# Side-chain changes in a nanobody modelled against a DUF2384 protein

The starting design was a 122-residue nanobody, modelled with all three CDR loops against a largely helical face of its target, a DUF2384 domain-containing protein from Oxalobacteraceae. Every structure and effect reported here came from computational prediction rather than measurement.

Target: MTSATASKIPLPELESAIETLAIQVFKMVQESGNPAGFDASSWVRHWIHLPLPALGGKTPASYLSSSEGRRFISNVLAMTQSGAYA

Starting design: DVQLVESGGGSVQAGGSLRLSCAASGRTEFILLMAWFRQAPGKEREFVVAIKRRGGSTSYADSVKGRFTISVDNAKDTVYLQMNSLKPEDTAVYYCAAGPLLSVGEEWFQYWGLGTQVTVSS

In silico complex, binder last:
Amino acid sequence: MTSATASKIPLPELESAIETLAIQVFKMVQESGNPAGFDASSWVRHWIHLPLPALGGKTPASYLSSSEGRRFISNVLAMTQSGAYA
Amino acid sequence: DVQLVESGGGSVQAGGSLRLSCAASGRTEFILLMAWFRQAPGKEREFVVAIKRRGGSTSYADSVKGRFTISVDNAKDTVYLQMNSLKPEDTAVYYCAAGPLLSVGEEWFQYWGLGTQVTVSS
Repeated sequence: MTSATASKIPLPELESAIETLAIQVFKMVQESGNPAGFDASSWVRHWIHLPLPALGGKTPASYLSSSEGRRFISNVLAMTQSGAYA
Repeated sequence: DVQLVESGGGSVQAGGSLRLSCAASGRTEFILLMAWFRQAPGKEREFVVAIKRRGGSTSYADSVKGRFTISVDNAKDTVYLQMNSLKPEDTAVYYCAAGPLLSVGEEWFQYWGLGTQVTVSS
């Protein structure tokens, strides 16, 4: 069986999206703790396939086929950092 | 692909202490944040405390600051909640939560335990 419905994303665009999100989440971990040993790329590859309640059960990967979807997912990730702790 | 099991709940008199544990199993390497929430009968579930697994920074609800302390043992994939100076208003079901994101909003936690009852009598 080939990859899921998210496989409509060309492989180079998917890899670029993963790299961009990995840079982003690495900065988030660095700003909020200790990034030593954190594999941001592996984390993103895992995270984008998780159904998220905040997305109505959809996965981040299901949004990565367009530039608008990639921007939306980056904003979702960024929003989780702002105001996260009081 | 992650399971959370709470333990350590029980009954205690006001002023007493309890220590809750939450053991995580499965694909835990992707969890960045672990937290405790609680729900008293007839009330909405509320945030109590969170800890970032990397670096150990913590966030506490105002109502528990100075009385509750969260810690993590990453070798055992377990978080602990030391609850001191307990009050009757701390009576609730306490839920362990975990997720890949760094937000304490309830909707961002992917995994939840079934909860453990804490009862504080006056």

Numbering is sequential along each chain, without an antibody scheme. From CDR1, Phe30 and Leu32 rested on target Trp43. From CDR2, Arg54 hydrogen-bonded to the target backbone at Asn34 and Ala36. From CDR3, Pro100 and Leu101 covered target Trp43 and Trp47, Leu102 met target Met28, and Trp108 lay across target Ala54, Val76 and Thr80. Each design was compared with the template, the best design up to that point.

## 1. F30Y

The binder carrying F30Y was predicted to roughly match the template in binding. Tyr30 kept the ring contacts with target Trp43 and His46 and the backbone hydrogen bond to Trp43. It added a hydrogen bond to target Ser42, without evident benefit, and the template was kept.

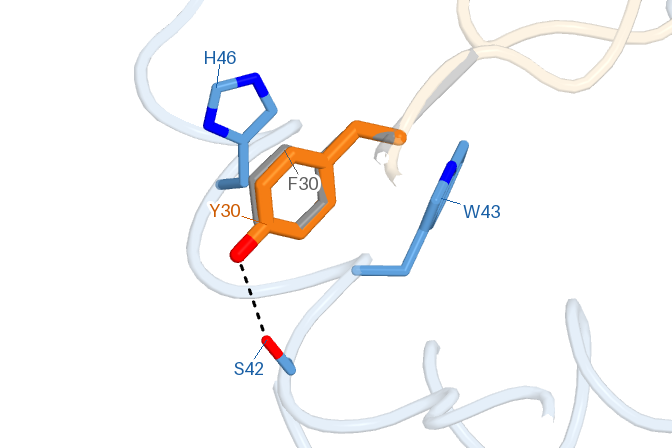
F30Y beside target Ser42, Trp43 and His46, with the old side chain gray, the new one orange and target residues blue. Dashes in these pictures mark polar contacts in a single prediction; only those that persist from model to model count as bonds in the text.

## 2. A50M, S59I and P100I

The A50M/S59I/P100I variant was a far weaker predicted binder than the template. It could not be placed reliably on the target. Of the replaced residues, only Pro100 had made steady contact, with target Trp43 and Trp47. Isoleucine may have fitted poorly there, but the CDR2 changes could also have contributed.

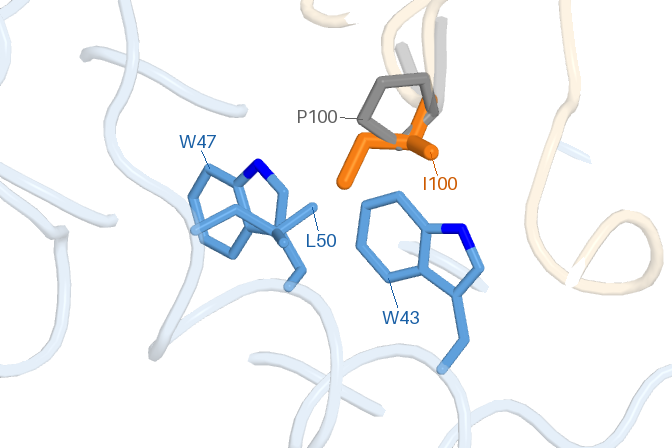
P100I with target Trp43, Trp47 and Leu50.

## 3. F30Y, L33F and G55Y

With F30Y, L33F and G55Y, the complex was predicted to bind far less tightly, and its arrangement was uncertain. F30Y alone had been neutral, which pointed to the other new rings. Leu33 in CDR1 had lacked steady target contact, while Gly55 in CDR2 had only grazed target Gly33 and Asn34.

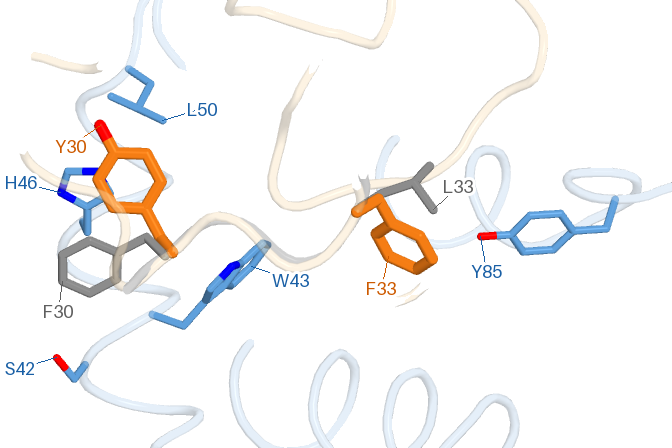
F30Y and L33F laid onto the template's pose, with target Ser42, Trp43, His46, Leu50 and Tyr85.

## 4. L32V, S59G and L101I

In the model, the L32V/S59G/L101I variant bound far less favorably, with no dependable pose. Leu32 had touched target Phe38 and Trp43, and Leu101 target Trp43, Trp47 and Thr80. Valine and isoleucine are also hydrophobic, but they branch closer to the backbone and may have fitted this aromatic surface poorly.

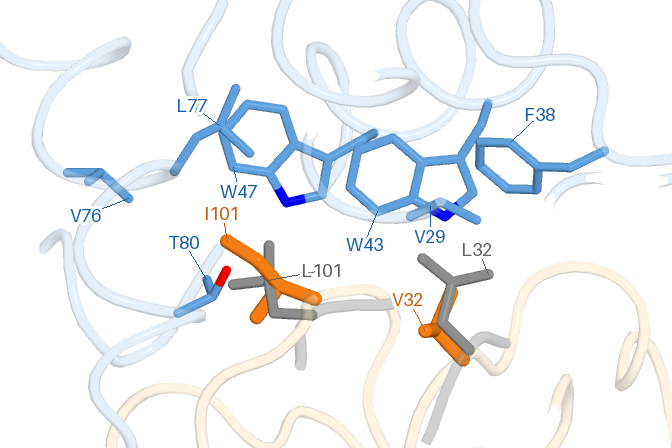
L101I and L32V with target Val29, Phe38, Trp43, Trp47, Val76, Leu77 and Thr80.

## 5. A50H, S59V and S103Y

For the A50H/S59V/S103Y variant, the interface was predicted to bind worse. Positions 50 and 59 still made no steady target contact. Tyr103 rested on target Thr80 as serine had, and binder Leu102 now reached Thr80 too. These contacts did not explain the decline.

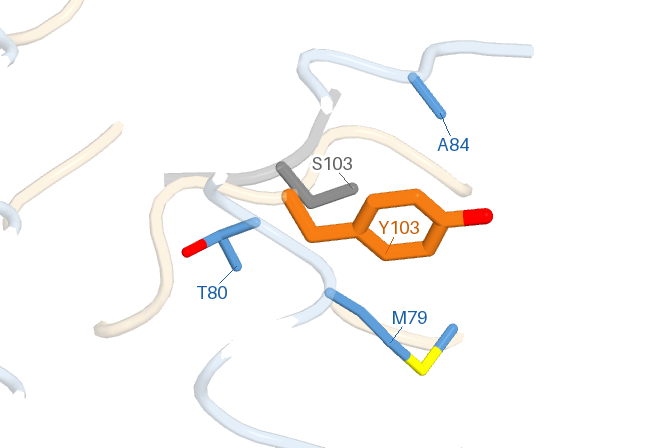
S103Y with target Met79, Thr80 and Ala84.

## 6. E107W

Between the template and the E107W variant, the better predicted binder was the template. Glu107 in CDR3 had lain against target Ala54, whereas the variant had no reliable placement. A bulky indole apparently suited this site less well than a flexible, charged side chain.

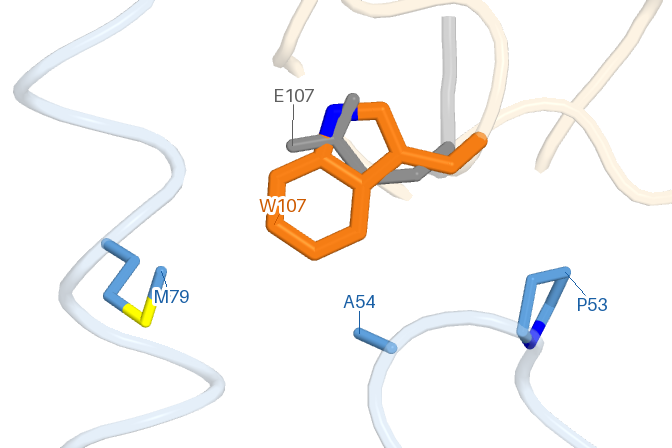
E107W with target Pro53, Ala54 and Met79.

## 7. F30R, L101F and E107T

The binder carrying F30R, L101F and E107T was predicted to underperform the template by a wide margin. Its position on the target was unresolved. The changes removed the ring from target Trp43 and His46, enlarged the residue on target Trp43 and Trp47, and shortened the one beside target Ala54. Their effects could not be separated.

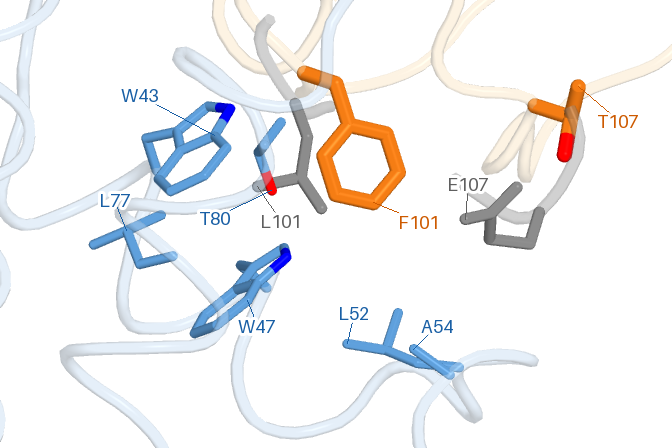
L101F and E107T with target Trp43, Trp47, Leu52, Ala54, Leu77 and Thr80.

## 8. F30Y, L102F and S103N

The F30Y/L102F/S103N variant was a stronger predicted binder than the template. Leu102 had touched only target Met28, whereas Phe102 also reached Ser32, Thr80 and Ala84. Asn103 replaced simple contact with a hydrogen bond to target Thr80, and Tyr30 again bonded to target Ser42. Because F30Y alone had been neutral, the gain probably involved the CDR3 pair. All three changes were carried forward.

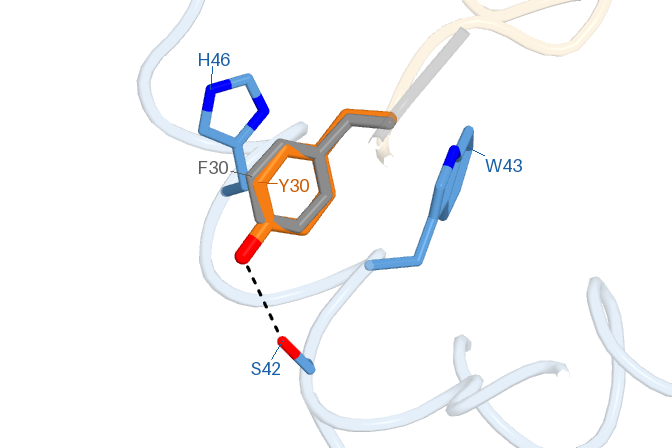
F30Y with target Ser42, Trp43 and His46.

## 9. Y30N, L32M and L101R

With Y30N, L32M and L101R, the complex was predicted to bind far less tightly than the new template. No trustworthy pose emerged. All three replaced residues had touched target Trp43. Losing a ring and bringing a charge onto that hydrophobic surface were plausible causes.

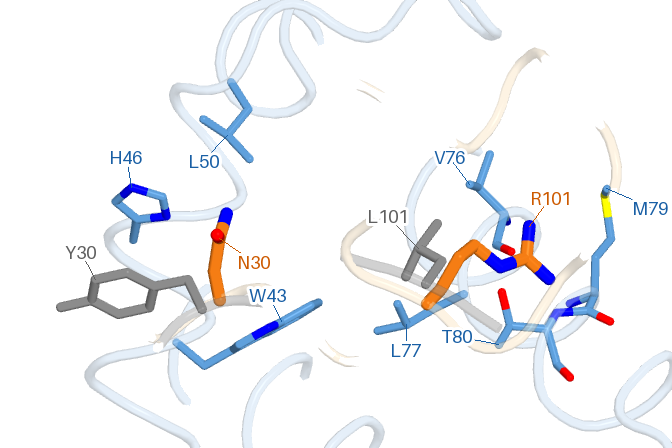
L101R and Y30N laid onto the template's pose, with target Trp43, His46, Leu50, Val76, Leu77, Met79 and Thr80.

## 10. G55S, P100L and G105L

In the model, the G55S/P100L/G105L variant bound more favorably than the template. Leu100 touched the same target residues as proline: Trp43, Trp47 and Leu50. Ser55 grazed target Ser32 instead of Gly33 and Asn34, and position 105 still lacked steady contact.

Elsewhere, binder Glu107 gained target Pro53 and binder Trp108 gained target Leu52 and Thr80, while binder Gln110 lost its hydrogen bond to target Pro51. This suggested that CDR3 had settled differently, though no single change could be credited. The design became the template.

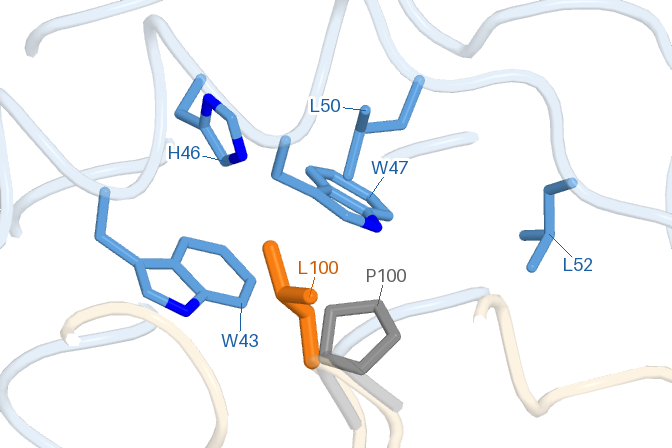
P100L with target Trp43, His46, Trp47, Leu50 and Leu52.

## 11. L32F

For the L32F variant, the interface was predicted to bind far worse. Phe32 kept leucine's contacts with target Val29 and Trp43 and added Phe38. The extra contact did not account for the result, but the rigid ring may have crowded the site.

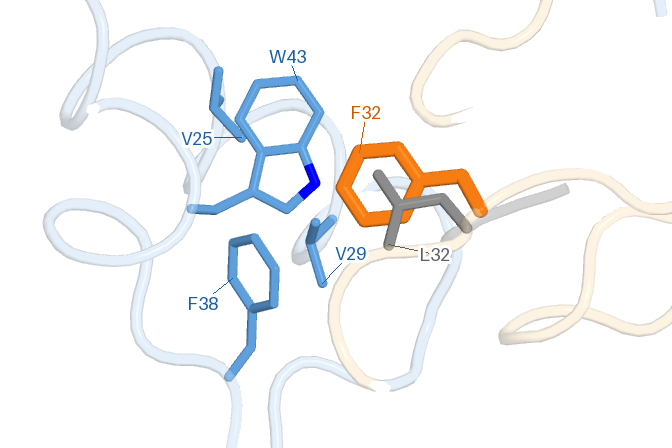
L32F with target Val25, Val29, Phe38 and Trp43.

## 12. Y30F, L100P and L101G

Between the template and the Y30F/L100P/L101G variant, the better predicted binder was the template, by far. Phe30 lost target Ser42, while Pro100 kept leucine's partners. Gly101 gave up target Trp43 and Trp47, and new backbone hydrogen bonds to target Met79 and Thr80 did not compensate. Since the other two changes restored starting residues, losing the Leu101 side chain was the likeliest main cause.

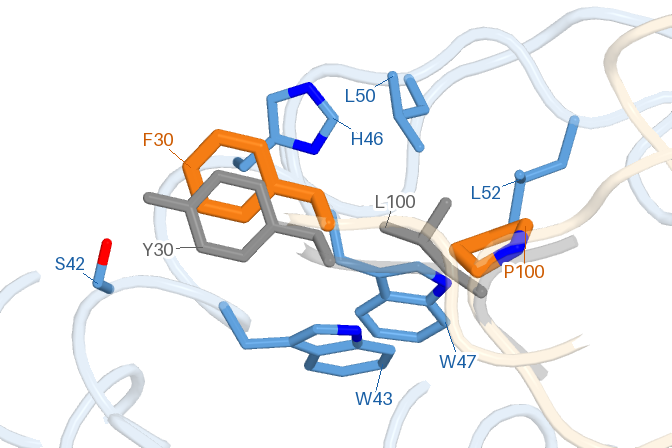
L100P and Y30F with target Ser42, Trp43, His46, Trp47, Leu50 and Leu52.

## 13. W108F

The binder carrying W108F was predicted to outperform the template. Trp108 had touched target Leu52, Ala54, Val76 and Thr80, whereas Phe108 touched Ala54 and Met79. Binder Tyr30 also regained its hydrogen bond to target Ser42. The smaller ring may have let the binder seat more comfortably, and the change was carried forward.

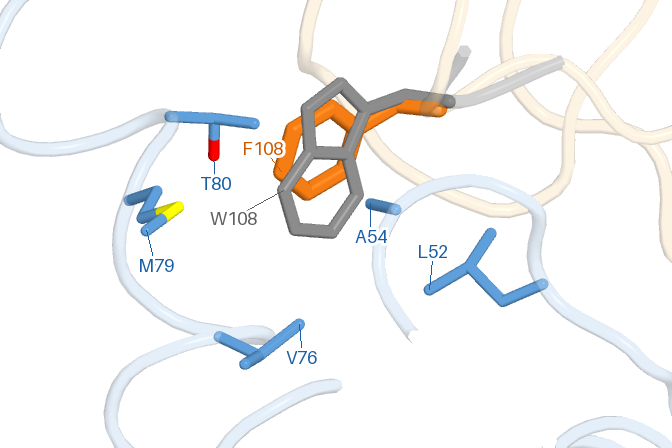
W108F with target Leu52, Ala54, Val76, Met79 and Thr80.

## 14. F108L

The F108L variant was a far weaker predicted binder than the template. Leu108 retained target Ala54 but lost Met79. Taken with the tryptophan result, this suggested that the site preferred a flat ring of intermediate size.

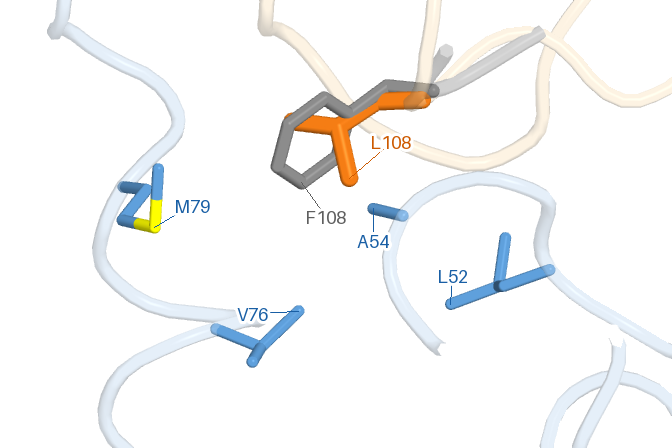
F108L with target Leu52, Ala54, Val76 and Met79.

## 15. R27Q, S55Y and L101M

With R27Q, S55Y and L101M, the complex was predicted to bind far less tightly. Met101 kept target Trp47 but exchanged Trp43 for Val76 and Leu77. Tyr55 lay on target Ser32 and Gly33, losing serine's hydrogen bond to the Ser32 backbone, and binder Arg54 lost one bond to target Asn34. Any of these losses could have mattered. Position 27 only brushed target His46, before and after.

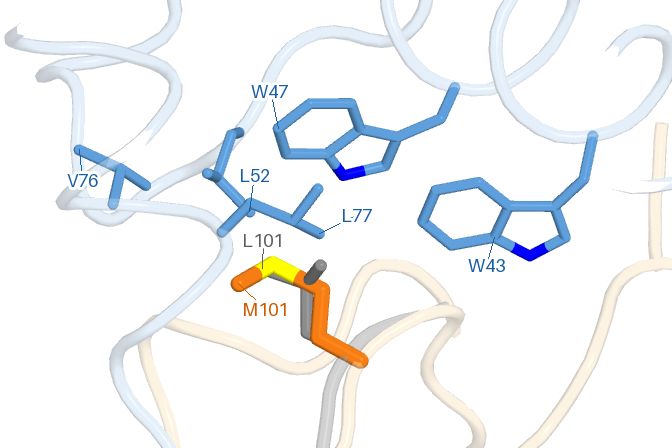
L101M with target Trp43, Trp47, Leu52, Val76 and Leu77.

## 16. R54W, F102W and Y111M

In the model, the R54W/F102W/Y111M variant bound far less favorably. Trp54 rested on target Asn34 and Pro35 but lost arginine's hydrogen bonds to that loop and its contact with Phe38. Trp102 traded target Thr80 for Val29, and Met111 lost tyrosine's faint contacts with target His46 and Leu50. The missing hydrogen bonds were a plausible cause, though not an isolated one.

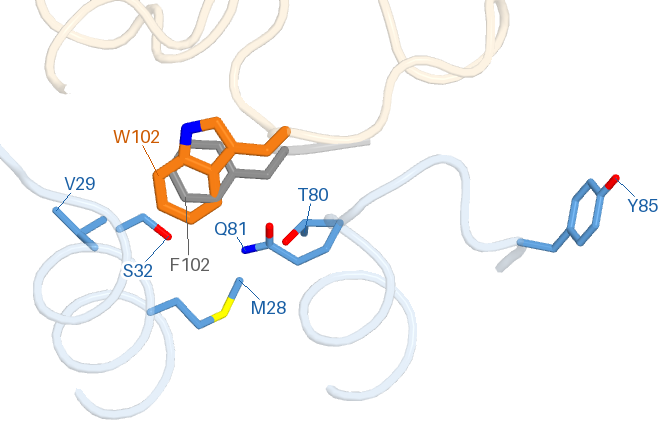
F102W with target Met28, Val29, Ser32, Thr80, Gln81 and Tyr85.

## 17. L32I, L100V and V104A

For the L32I/L100V/V104A variant, the interface was predicted to bind far worse. The model gave no reliable pose. Val104 had made no steady contact, but both leucines had touched target Trp43. As in designs 2 and 4, branching near the backbone may have suited that surface poorly.

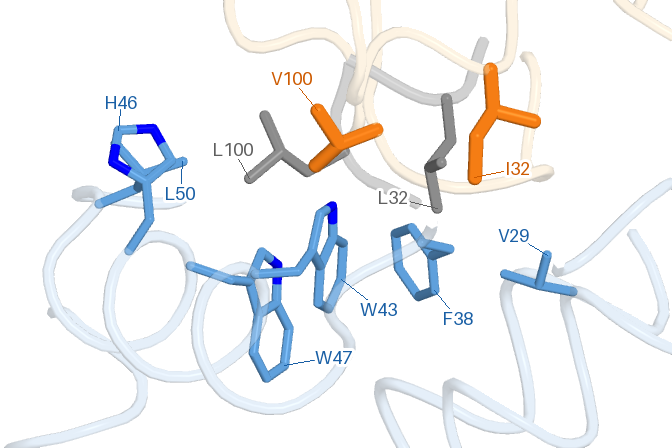
L100V and L32I with target Val29, Phe38, Trp43, His46, Trp47 and Leu50.

## 18. S59R

Between the template and the S59R variant, neither was clearly the better predicted binder. Ser59 had rested on target Tyr85, whereas Arg59 skimmed the target from Ser82 to Ala86, and binder Lys52 lost Tyr85. This edge of the interface appeared tolerant, and the template was kept.

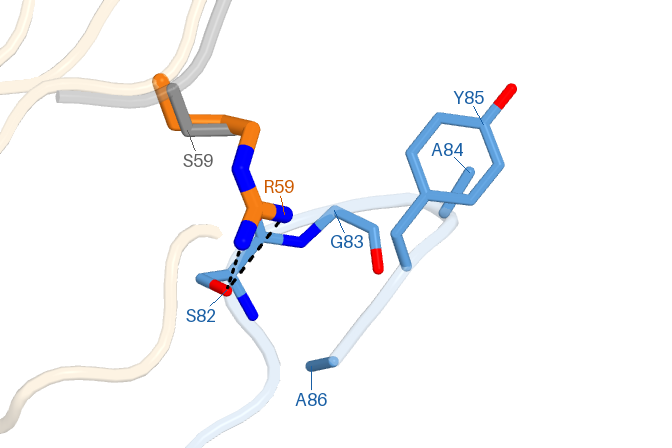
S59R with target Ser82, Gly83, Ala84, Tyr85 and Ala86.

## 19. Y30H, F102P and F108W

The binder carrying Y30H, F102P and F108W was predicted to underperform the template. His30 kept tyrosine's contacts and added a hydrogen bond to target His46. Pro102 formed a backbone bond with target Gly83 but lost Ser32 and Thr80. Trp108 added target Leu52 and Val76, yet reversed the change favored in design 13. That reversal and the lost ring at position 102 may have outweighed the new contacts.

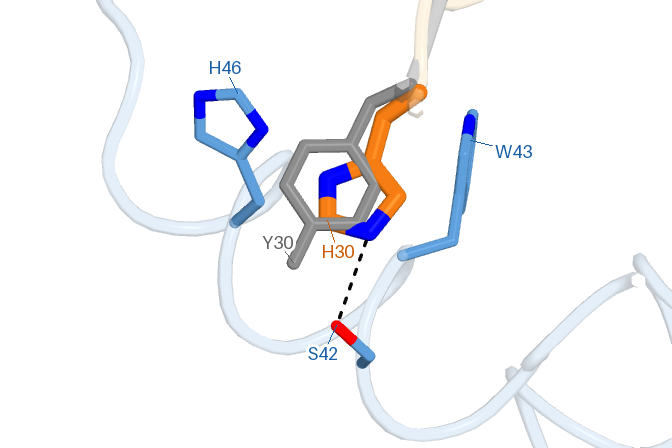
Y30H with target Ser42, Trp43 and His46.

## What the predictions favored

The best design overall was design 13, which carried F30Y, G55S, P100L, L102F, S103N, G105L and W108F. It had a confidently modelled interface and was predicted to bind far better than the start.

Final design: DVQLVESGGGSVQAGGSLRLSCAASGRTEYILLMAWFRQAPGKEREFVVAIKRRSGSTSYADSVKGRFTISVDNAKDTVYLQMNSLKPEDTAVYYCAAGLLFNVLEEFFQYWGLGTQVTVSS

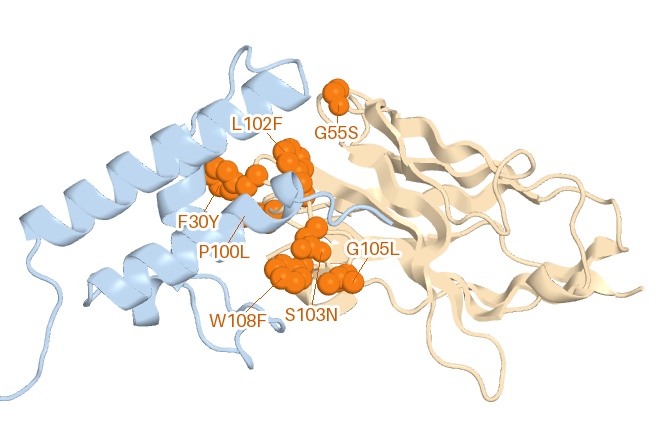
The final complex, with the target pale blue, the binder pale orange and side chains that differ from the start as orange spheres.

The predictions favored close hydrophobic cover of target Trp43 and Trp47, supplied by binder Leu32, Leu100 and Leu101, with tyrosine or phenylalanine at position 30. Every design that replaced Leu32 or Leu101 fared far worse, although only L32F was tested alone.

Two CDR3 phenylalanines extended this core: Phe102 across target Met28, Ser32 and Thr80, and Phe108 on target Ala54 and Met79. The evidence was firmest at position 108, where phenylalanine beat both tryptophan and leucine in single changes. At the rim, the favored design used polar residues, with Arg54 and Ser55 bonding to the target backbone between Ser32 and Ala36, Asn103 on target Thr80, and Glu107 beside target Pro53 and Ala54.

The predictions disfavored phenylalanine at position 32 and tryptophan at 107. Less certainly, they disfavored large rings at 54 and 55, and valine, isoleucine or charged side chains against the target's tryptophans. Side-chain shape appeared to matter more than the number of target residues touched.